Target, protein SprT from Bacteroidota (possibly a single domain of it): MYKLIETLRNHLPKNAIDLVYDQIVKNNIQLTITPTRKSKAGDYRPAVSGKPARISINGSLNPYGFLLVFLHELAHHITWTKYKRSVAPHGKEWKKELKKLHAELASDEIFPDDILNYLKDENRRIYASTHADIKMARTLKKYDKDLNGISIESIPENTIFKTAEGRRFKKLKKRRKNYFCLSLDNQRLYVFSPLLEVYPLN

Starting design, a minibinder of 86 residues: MEQEVLEQLDELYAKYLEKSKNAKSAEEFAKYQTEYVSAFVEILDDLWQKLSEIPNMTEEEKEAILEKFTNIFMEQFADVIKEALQ

The site is a patch of strands and loops near the target's C-terminus. Its strands present the hydrophobic side chains of L172, F180, L182 and L189, bordered by a basic stretch running from K173 to K177. The binder meets it with helices 2 and 3. Binder residues V37, F40, V41, F73, M74 and F77 cover the hydrophobic patch, while T70 hydrogen-bonds to the target's R175, and E59 and E63 form salt bridges with its R176.

All structures here are modeled, so every effect on binding is a prediction and not a measurement. Each design mutates the running best, which is initially the starting design, and residues numbered above 86 always belong to the target.

V37->R/L44->F/L66->F/F73->W, when placed in the running best, shifts predicted binding sharply for the worse. Before mutation, V37 and F73 both rest on the target's F180 and L189, L44 lies against R175, and L66 against R176. The variant has no reliable bound pose, so its new contacts are unknown. A positive charge on a hydrophobic patch and extra bulk at the other positions are plausible costs, but they cannot be separated.

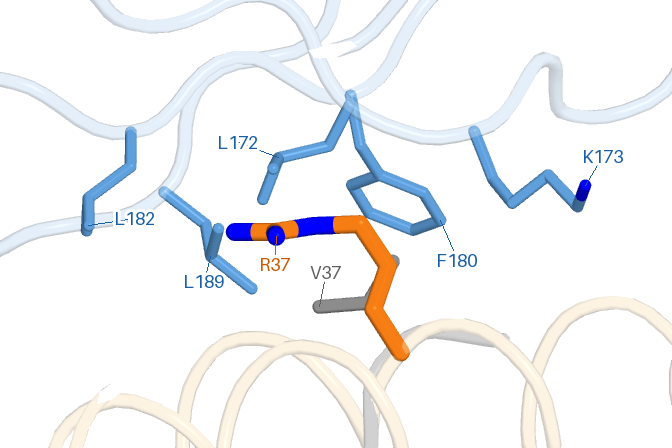
V37->R, with the variant laid onto the earlier pose near target L172, F180 and L189, showing the old side chain in gray, the new one in orange and target residues in blue. Each close-up shows one of several predicted models, with close polar atoms joined by dashes; some don't hold up in repeat predictions, and the text doesn't count them.

Against the target, the F77->Y variant is predicted to perform worse than the running best. F77, in helix 3, sits on the target's L182 and L189, and with tyrosine the model no longer settles on a placement. The only addition is a hydroxyl at the tip of the ring, which may lack room or a hydrogen-bond partner beside these leucines.

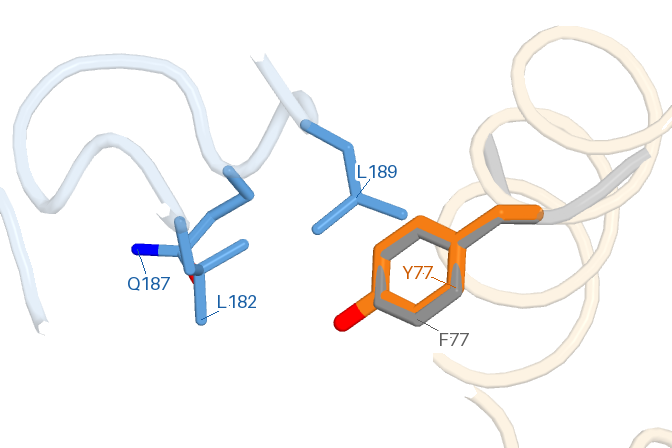
F77->Y, with the variant laid onto the earlier pose, beside target L182, Q187 and L189.

With V41->F/T70->S on the binder, predicted affinity falls far below that of the running best. V41 originally touches the target's K174 and F180, and T70 both hydrogen-bonds to R175 and packs against R175 and F180. No dependable pose emerges. Phenylalanine may overfill the valine's space, while serine keeps a hydroxyl but gives up a methyl group useful for packing. Either could be responsible.

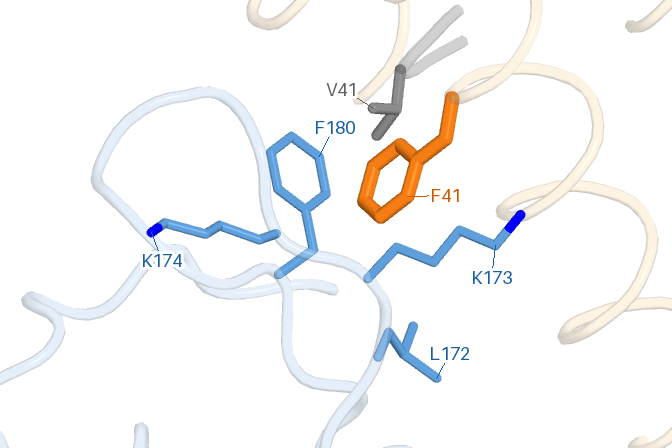
V41->F among target L172, K173, K174 and F180.

Placing E63->Q in the running best shifts predicted binding unfavorably. The salt bridge from position 63 to the target's R176 disappears, and the glutamine only grazes R175. The binder's E59 loses its bridge to R176 as well. Because glutamine is nearly the same shape as glutamate, this comparison suggests that the negative charge is what matters here.

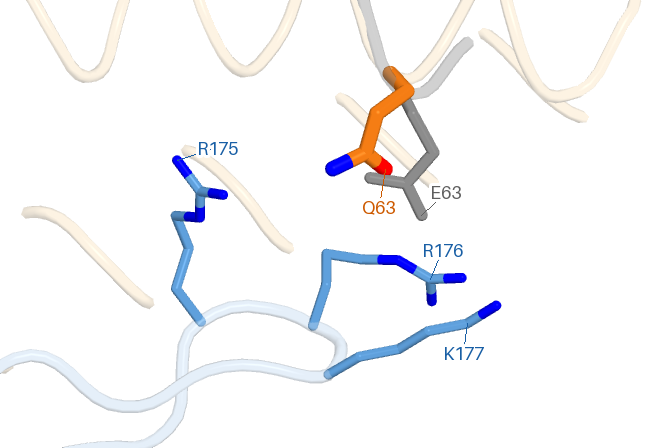
E63->Q near target R175, R176 and K177.

Against the target, the F40->M/E63->M/E67->R/F73->W variant is expected to perform much worse than the running best. It replaces F40 and F73, which both contact the target's F180, and removes the acid paired with R176. It also puts a positive charge at position 67, where glutamate was brushing R175. The pose is too uncertain to read, though making the binder less acidic opposite these arginines is a likely liability.

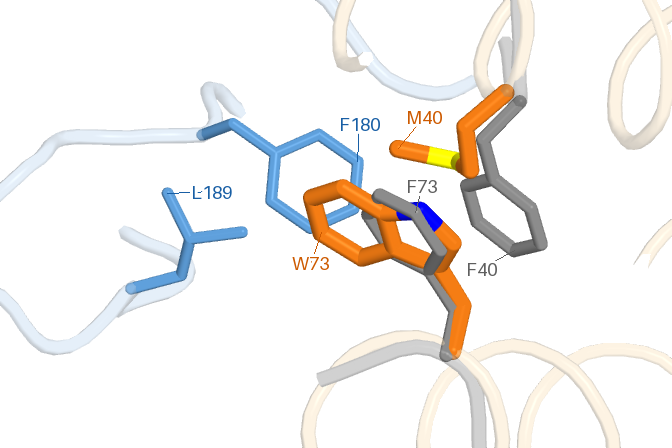
F73->W and F40->M, with the variant laid onto the earlier pose, next to target F180 and L189.

The binder carrying W48->V/E63->F/E67->Y/M74->Q has a predicted affinity far lower than the running best. W48 had lain against the target's R176, and M74 against F180 and L189. These mutations shrink the first, make the second polar, and exchange the acids near the arginines for aromatic rings. With no trustworthy pose, the loss cannot be traced to any one of them.

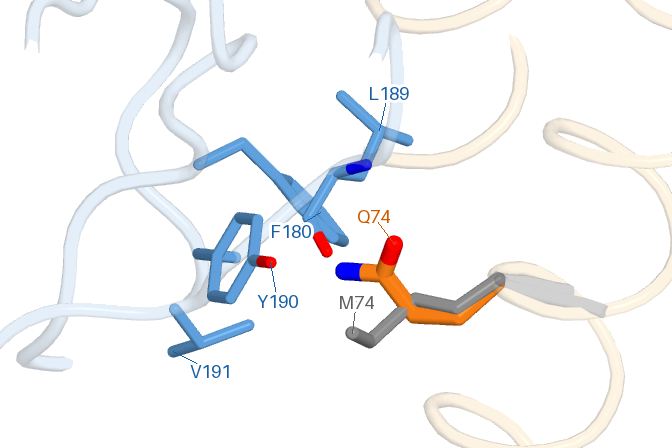
M74->Q, with the variant laid onto the earlier pose, facing target F180, L189, Y190 and V191.

E63->Y/F73->A, introduced into the running best, causes a large unfavorable shift in predicted binding. The model cannot place this variant with confidence. Tyrosine cannot form the salt bridge that E63 made with the target's R176, and alanine is probably too short to cover F180 and L189 as F73 did. The design may therefore weaken the charged and hydrophobic parts of the interface together.

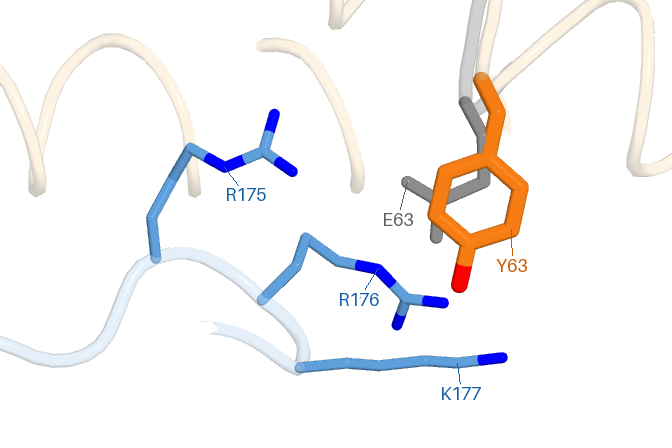
E63->Y, with the variant laid onto the earlier pose, near target R175, R176 and K177.

Against the target, the S38->E/F40->Y/L44->V/E63->Y variant is predicted to do far worse than the running best. In helix 2, S38, F40 and L44 had touched the target's K173, F180 and R175, respectively. An acid near K173 looks reasonable on paper, but no convincing pose is found in which to judge it. Losing the charge at position 63 is again one candidate explanation among several.

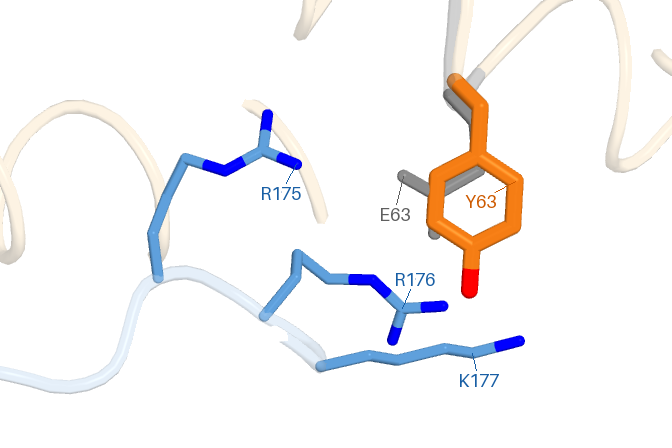
E63->Y from this combination, laid onto the earlier pose beside target R175, R176 and K177.

With E63->D/V80->A on the binder, predicted affinity increases relative to the running best. Aspartate keeps the salt bridge to the target's R176, and position 80 makes no lasting target contact as either valine or alanine. The shorter acid may hold the charge pair with less flexibility, although an indirect effect of A80 cannot be excluded. Both mutations are carried forward into the new running best.

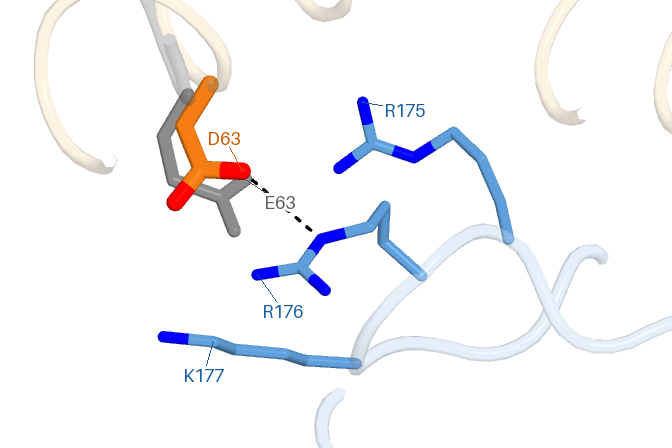
E63->D alongside target R175, R176 and K177.

S38->N/E59->W/E67->N/M74->G, when placed in the running best, shifts predicted binding strongly for the worse. In that running best, S38 touches the target's K173, E59 only skims R176, E67 forms a salt bridge with R175, and M74 spans F180, L189 and V191. The variant yields no reliable pose. Asparagine removes the charge at 67, and glycine removes the whole side chain at 74 and may loosen the helix, so several causes are plausible.

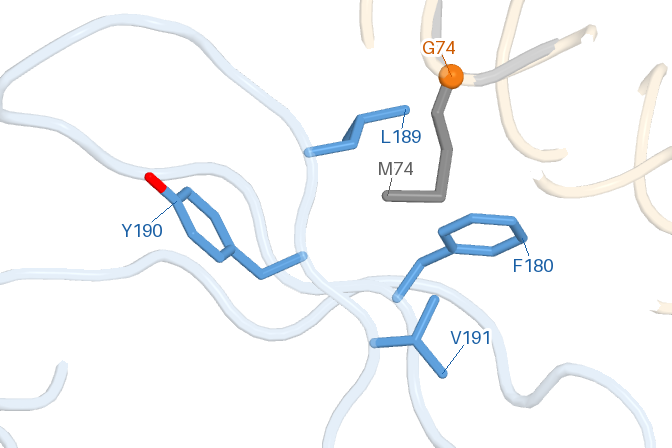
M74->G, with the variant laid onto the earlier pose, opposite target F180, L189, Y190 and V191.

Against the target, the I81->T variant is predicted to perform better than the running best. Both isoleucine and threonine make only glancing contact with the target's Q187, but the binder's Q33 gains a hydrogen bond to that residue. A smaller, more polar side chain may let this edge of the interface settle differently. T81 joins the running best.

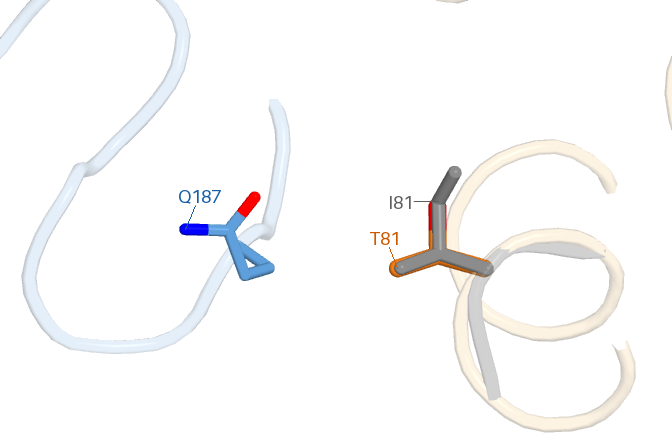
I81->T near target Q187, with the old binder laid onto the new pose.

For the T34->Y/L66->Q variant, computed affinity roughly matches the running best. T34 had hydrogen-bonded to the target's K170 and touched L172, whereas tyrosine hydrogen-bonds to E157 and K173 and lies against K173. Q66 largely gives up the leucine's contact with R176. Elsewhere, A78 meets R188, while the Q33 bond to Q187 and the M74 contact with V191 are lost. Gains and losses may cancel, and neither mutation is kept.

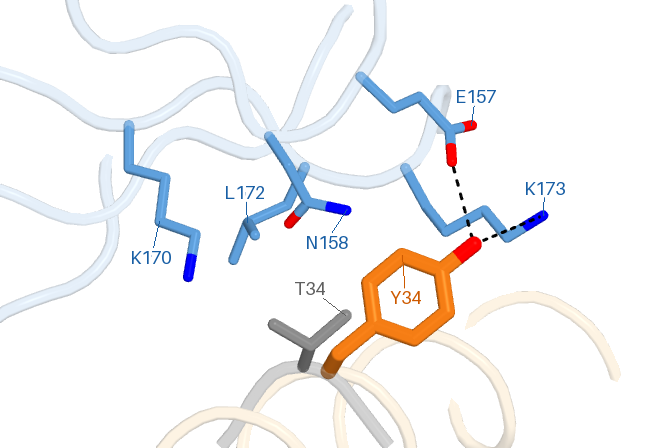
T34->Y among target E157, K170, L172 and K173.

Adding E27->D/E67->Y/F73->V/F77->Q to the running best shifts predicted binding steeply downward. Position 27 stays out of contact. Y67 loses the salt bridge to the target's R175, and V73 no longer reaches F180 or L189. Q77 leaves L182, instead hydrogen-bonding to the backbone of Q187 and L189 and resting on R188 and L189. Q33 loses its bond to Q187, while F29 and L85 come to touch that residue and M74 reaches Y190. The new contacts apparently cannot make up for the lost charge pair and aromatic packing.

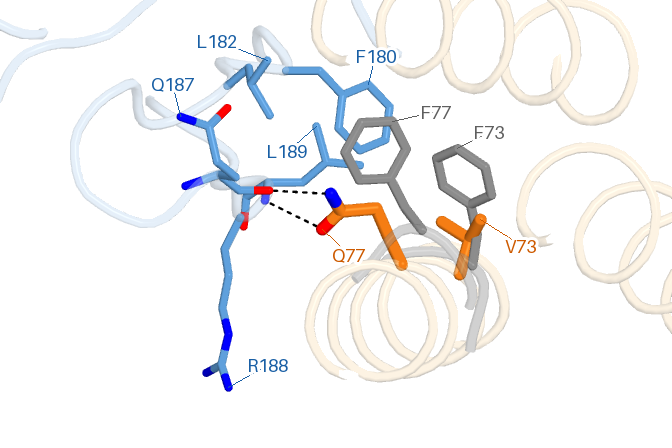
F77->Q and F73->V near target F180, L182, Q187, R188 and L189.

Against the target, the F40->W variant is expected to perform worse than the running best. Tryptophan still contacts the target's F180, but the binder's E67 loses its salt bridge to R175. The larger ring may nudge the helices away from their best position, showing how a mutation can keep its own contact while disturbing another.

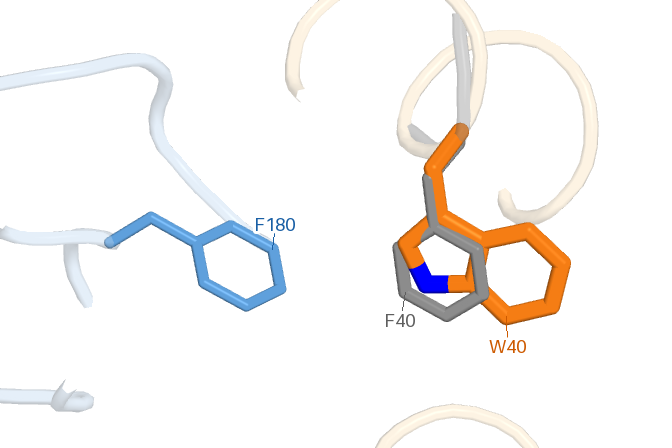
F40->W against target F180.

With E27->K/E59->W on the binder, predicted affinity drops far below the running best. Here E59 begins in a salt bridge with the target's R176, and tryptophan instead leans on K177. D63 also loses its bridge to R176, a loss that the new M74 contact with Y190 does not appear to offset. K27 makes no steady contact, but its reversed charge could add to the penalty against this basic site.

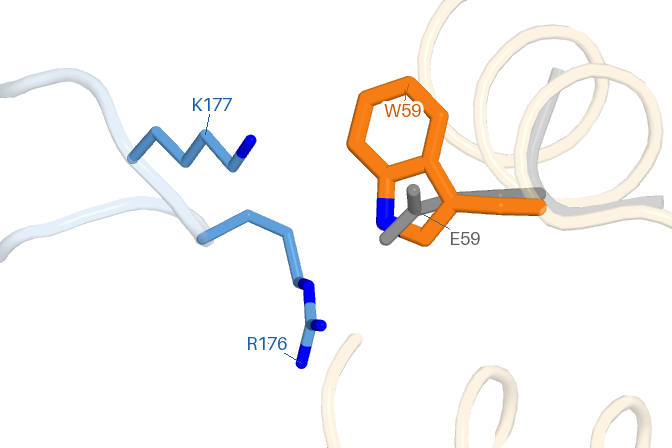
E59->W beside target R176 and K177.

F29->L/T34->D/L44->G/E67->D, when placed in the running best, shifts predicted binding favorably. D67 preserves the salt bridge to the target's R175. G44 gives up the leucine's contact with that arginine, which L66 now touches, and position 29 remains without a steady contact. D34 loses the threonine's contacts with K170 and L172 and sits near the like-charged E157. M74 gains Y190 and A78 gains R188, while Q33 loses its bond to Q187 and V37 leaves L172.

These contacts do not clearly explain the gain. The binder may sit a little differently, with helix 3 more engaged, but no single mutation can be credited. All four are carried forward.

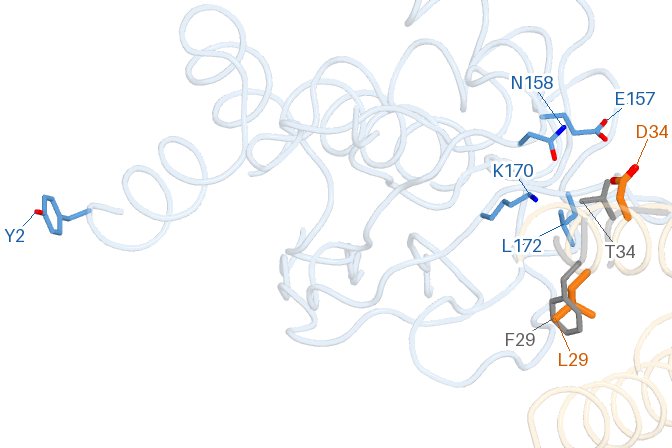
T34->D and F29->L, with target Y2, E157, N158, K170 and L172.

Against the target, the E11->A variant is predicted to perform on par with the running best. Position 11 lies in helix 1 and has no steady target contact before or after. Unlike the acids facing the arginines, this one seems dispensable for binding. The mutation is not adopted.

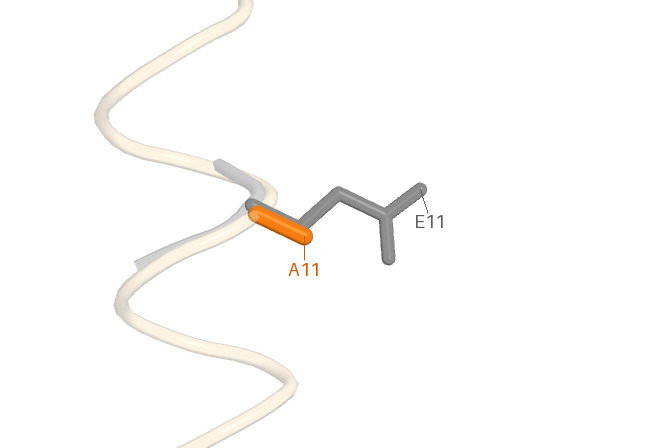
E11->A, with no target residue close enough to be drawn.

With F77->H on the binder, predicted affinity is about the same as for the running best. Histidine stays on the target's L189 but loses L182, which the binder's Q33 now touches. A compact, somewhat polar ring thus seems tolerated, so the earlier tyrosine result may reflect length more than polarity, although the surrounding binder has since changed. F77 is retained.

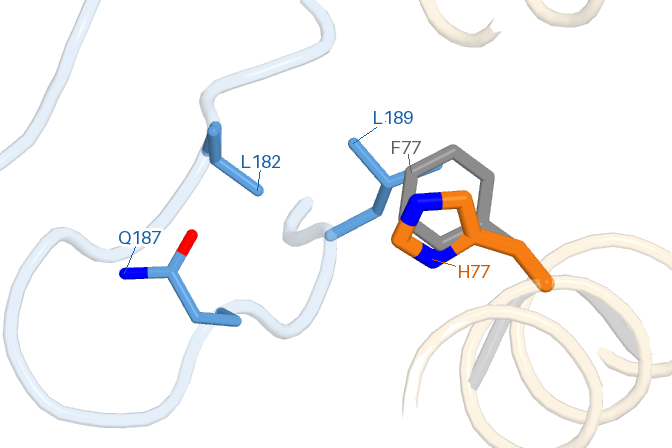
F77->H near target L182, Q187 and L189, with the old binder laid onto the new pose.

The best design overall carries F29->L/T34->D/L44->G/E63->D/E67->D/V80->A/I81->T. It is predicted to bind far better than the starting design, and its interface is modeled with confidence.

Final design: MEQEVLEQLDELYAKYLEKSKNAKSAEELAKYQDEYVSAFVEIGDDLWQKLSEIPNMTEEEKDAILDKFTNIFMEQFADATKEALQ

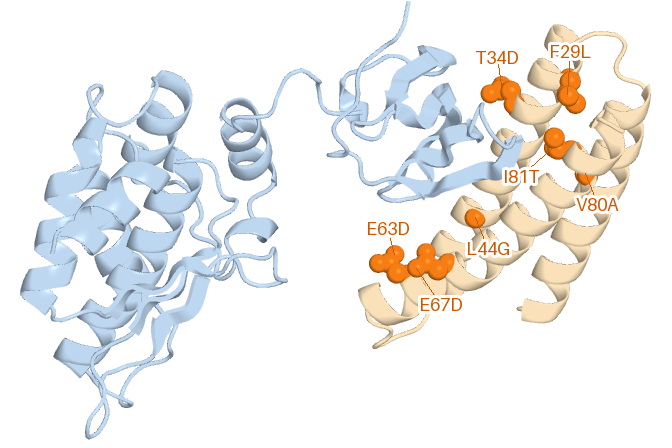
The whole final complex, with the target in pale blue, the binder in pale orange and side chains that differ from the start as orange spheres.

The predictions favor a binder that covers the target's F180 and L189 with well-fitted hydrophobic side chains: valine at 37 and 41, phenylalanine at 40 and 73, and methionine at 74. Position 77 suits a ring no larger than phenylalanine, with histidine tolerated. Tryptophan at 40 and tyrosine at 77 are each disfavored on their own, while evidence against changing the other hydrophobic positions comes only from combined mutations.

Beside that patch, the predictions favor acids facing the target's arginines. E59 and D63 pair with R176, D67 with R175, and E75, which was never mutated, with R188. W48 and L66 pack along R176, and T70 hydrogen-bonds to R175 while touching F180. At the edges, threonine is preferred to isoleucine at 81, and positions 34 and 44 can give up their original contacts. The main things to avoid, by these predictions, are removing the negative charges opposite R175 and R176, and crowding or hollowing out the packing around F180 and L189.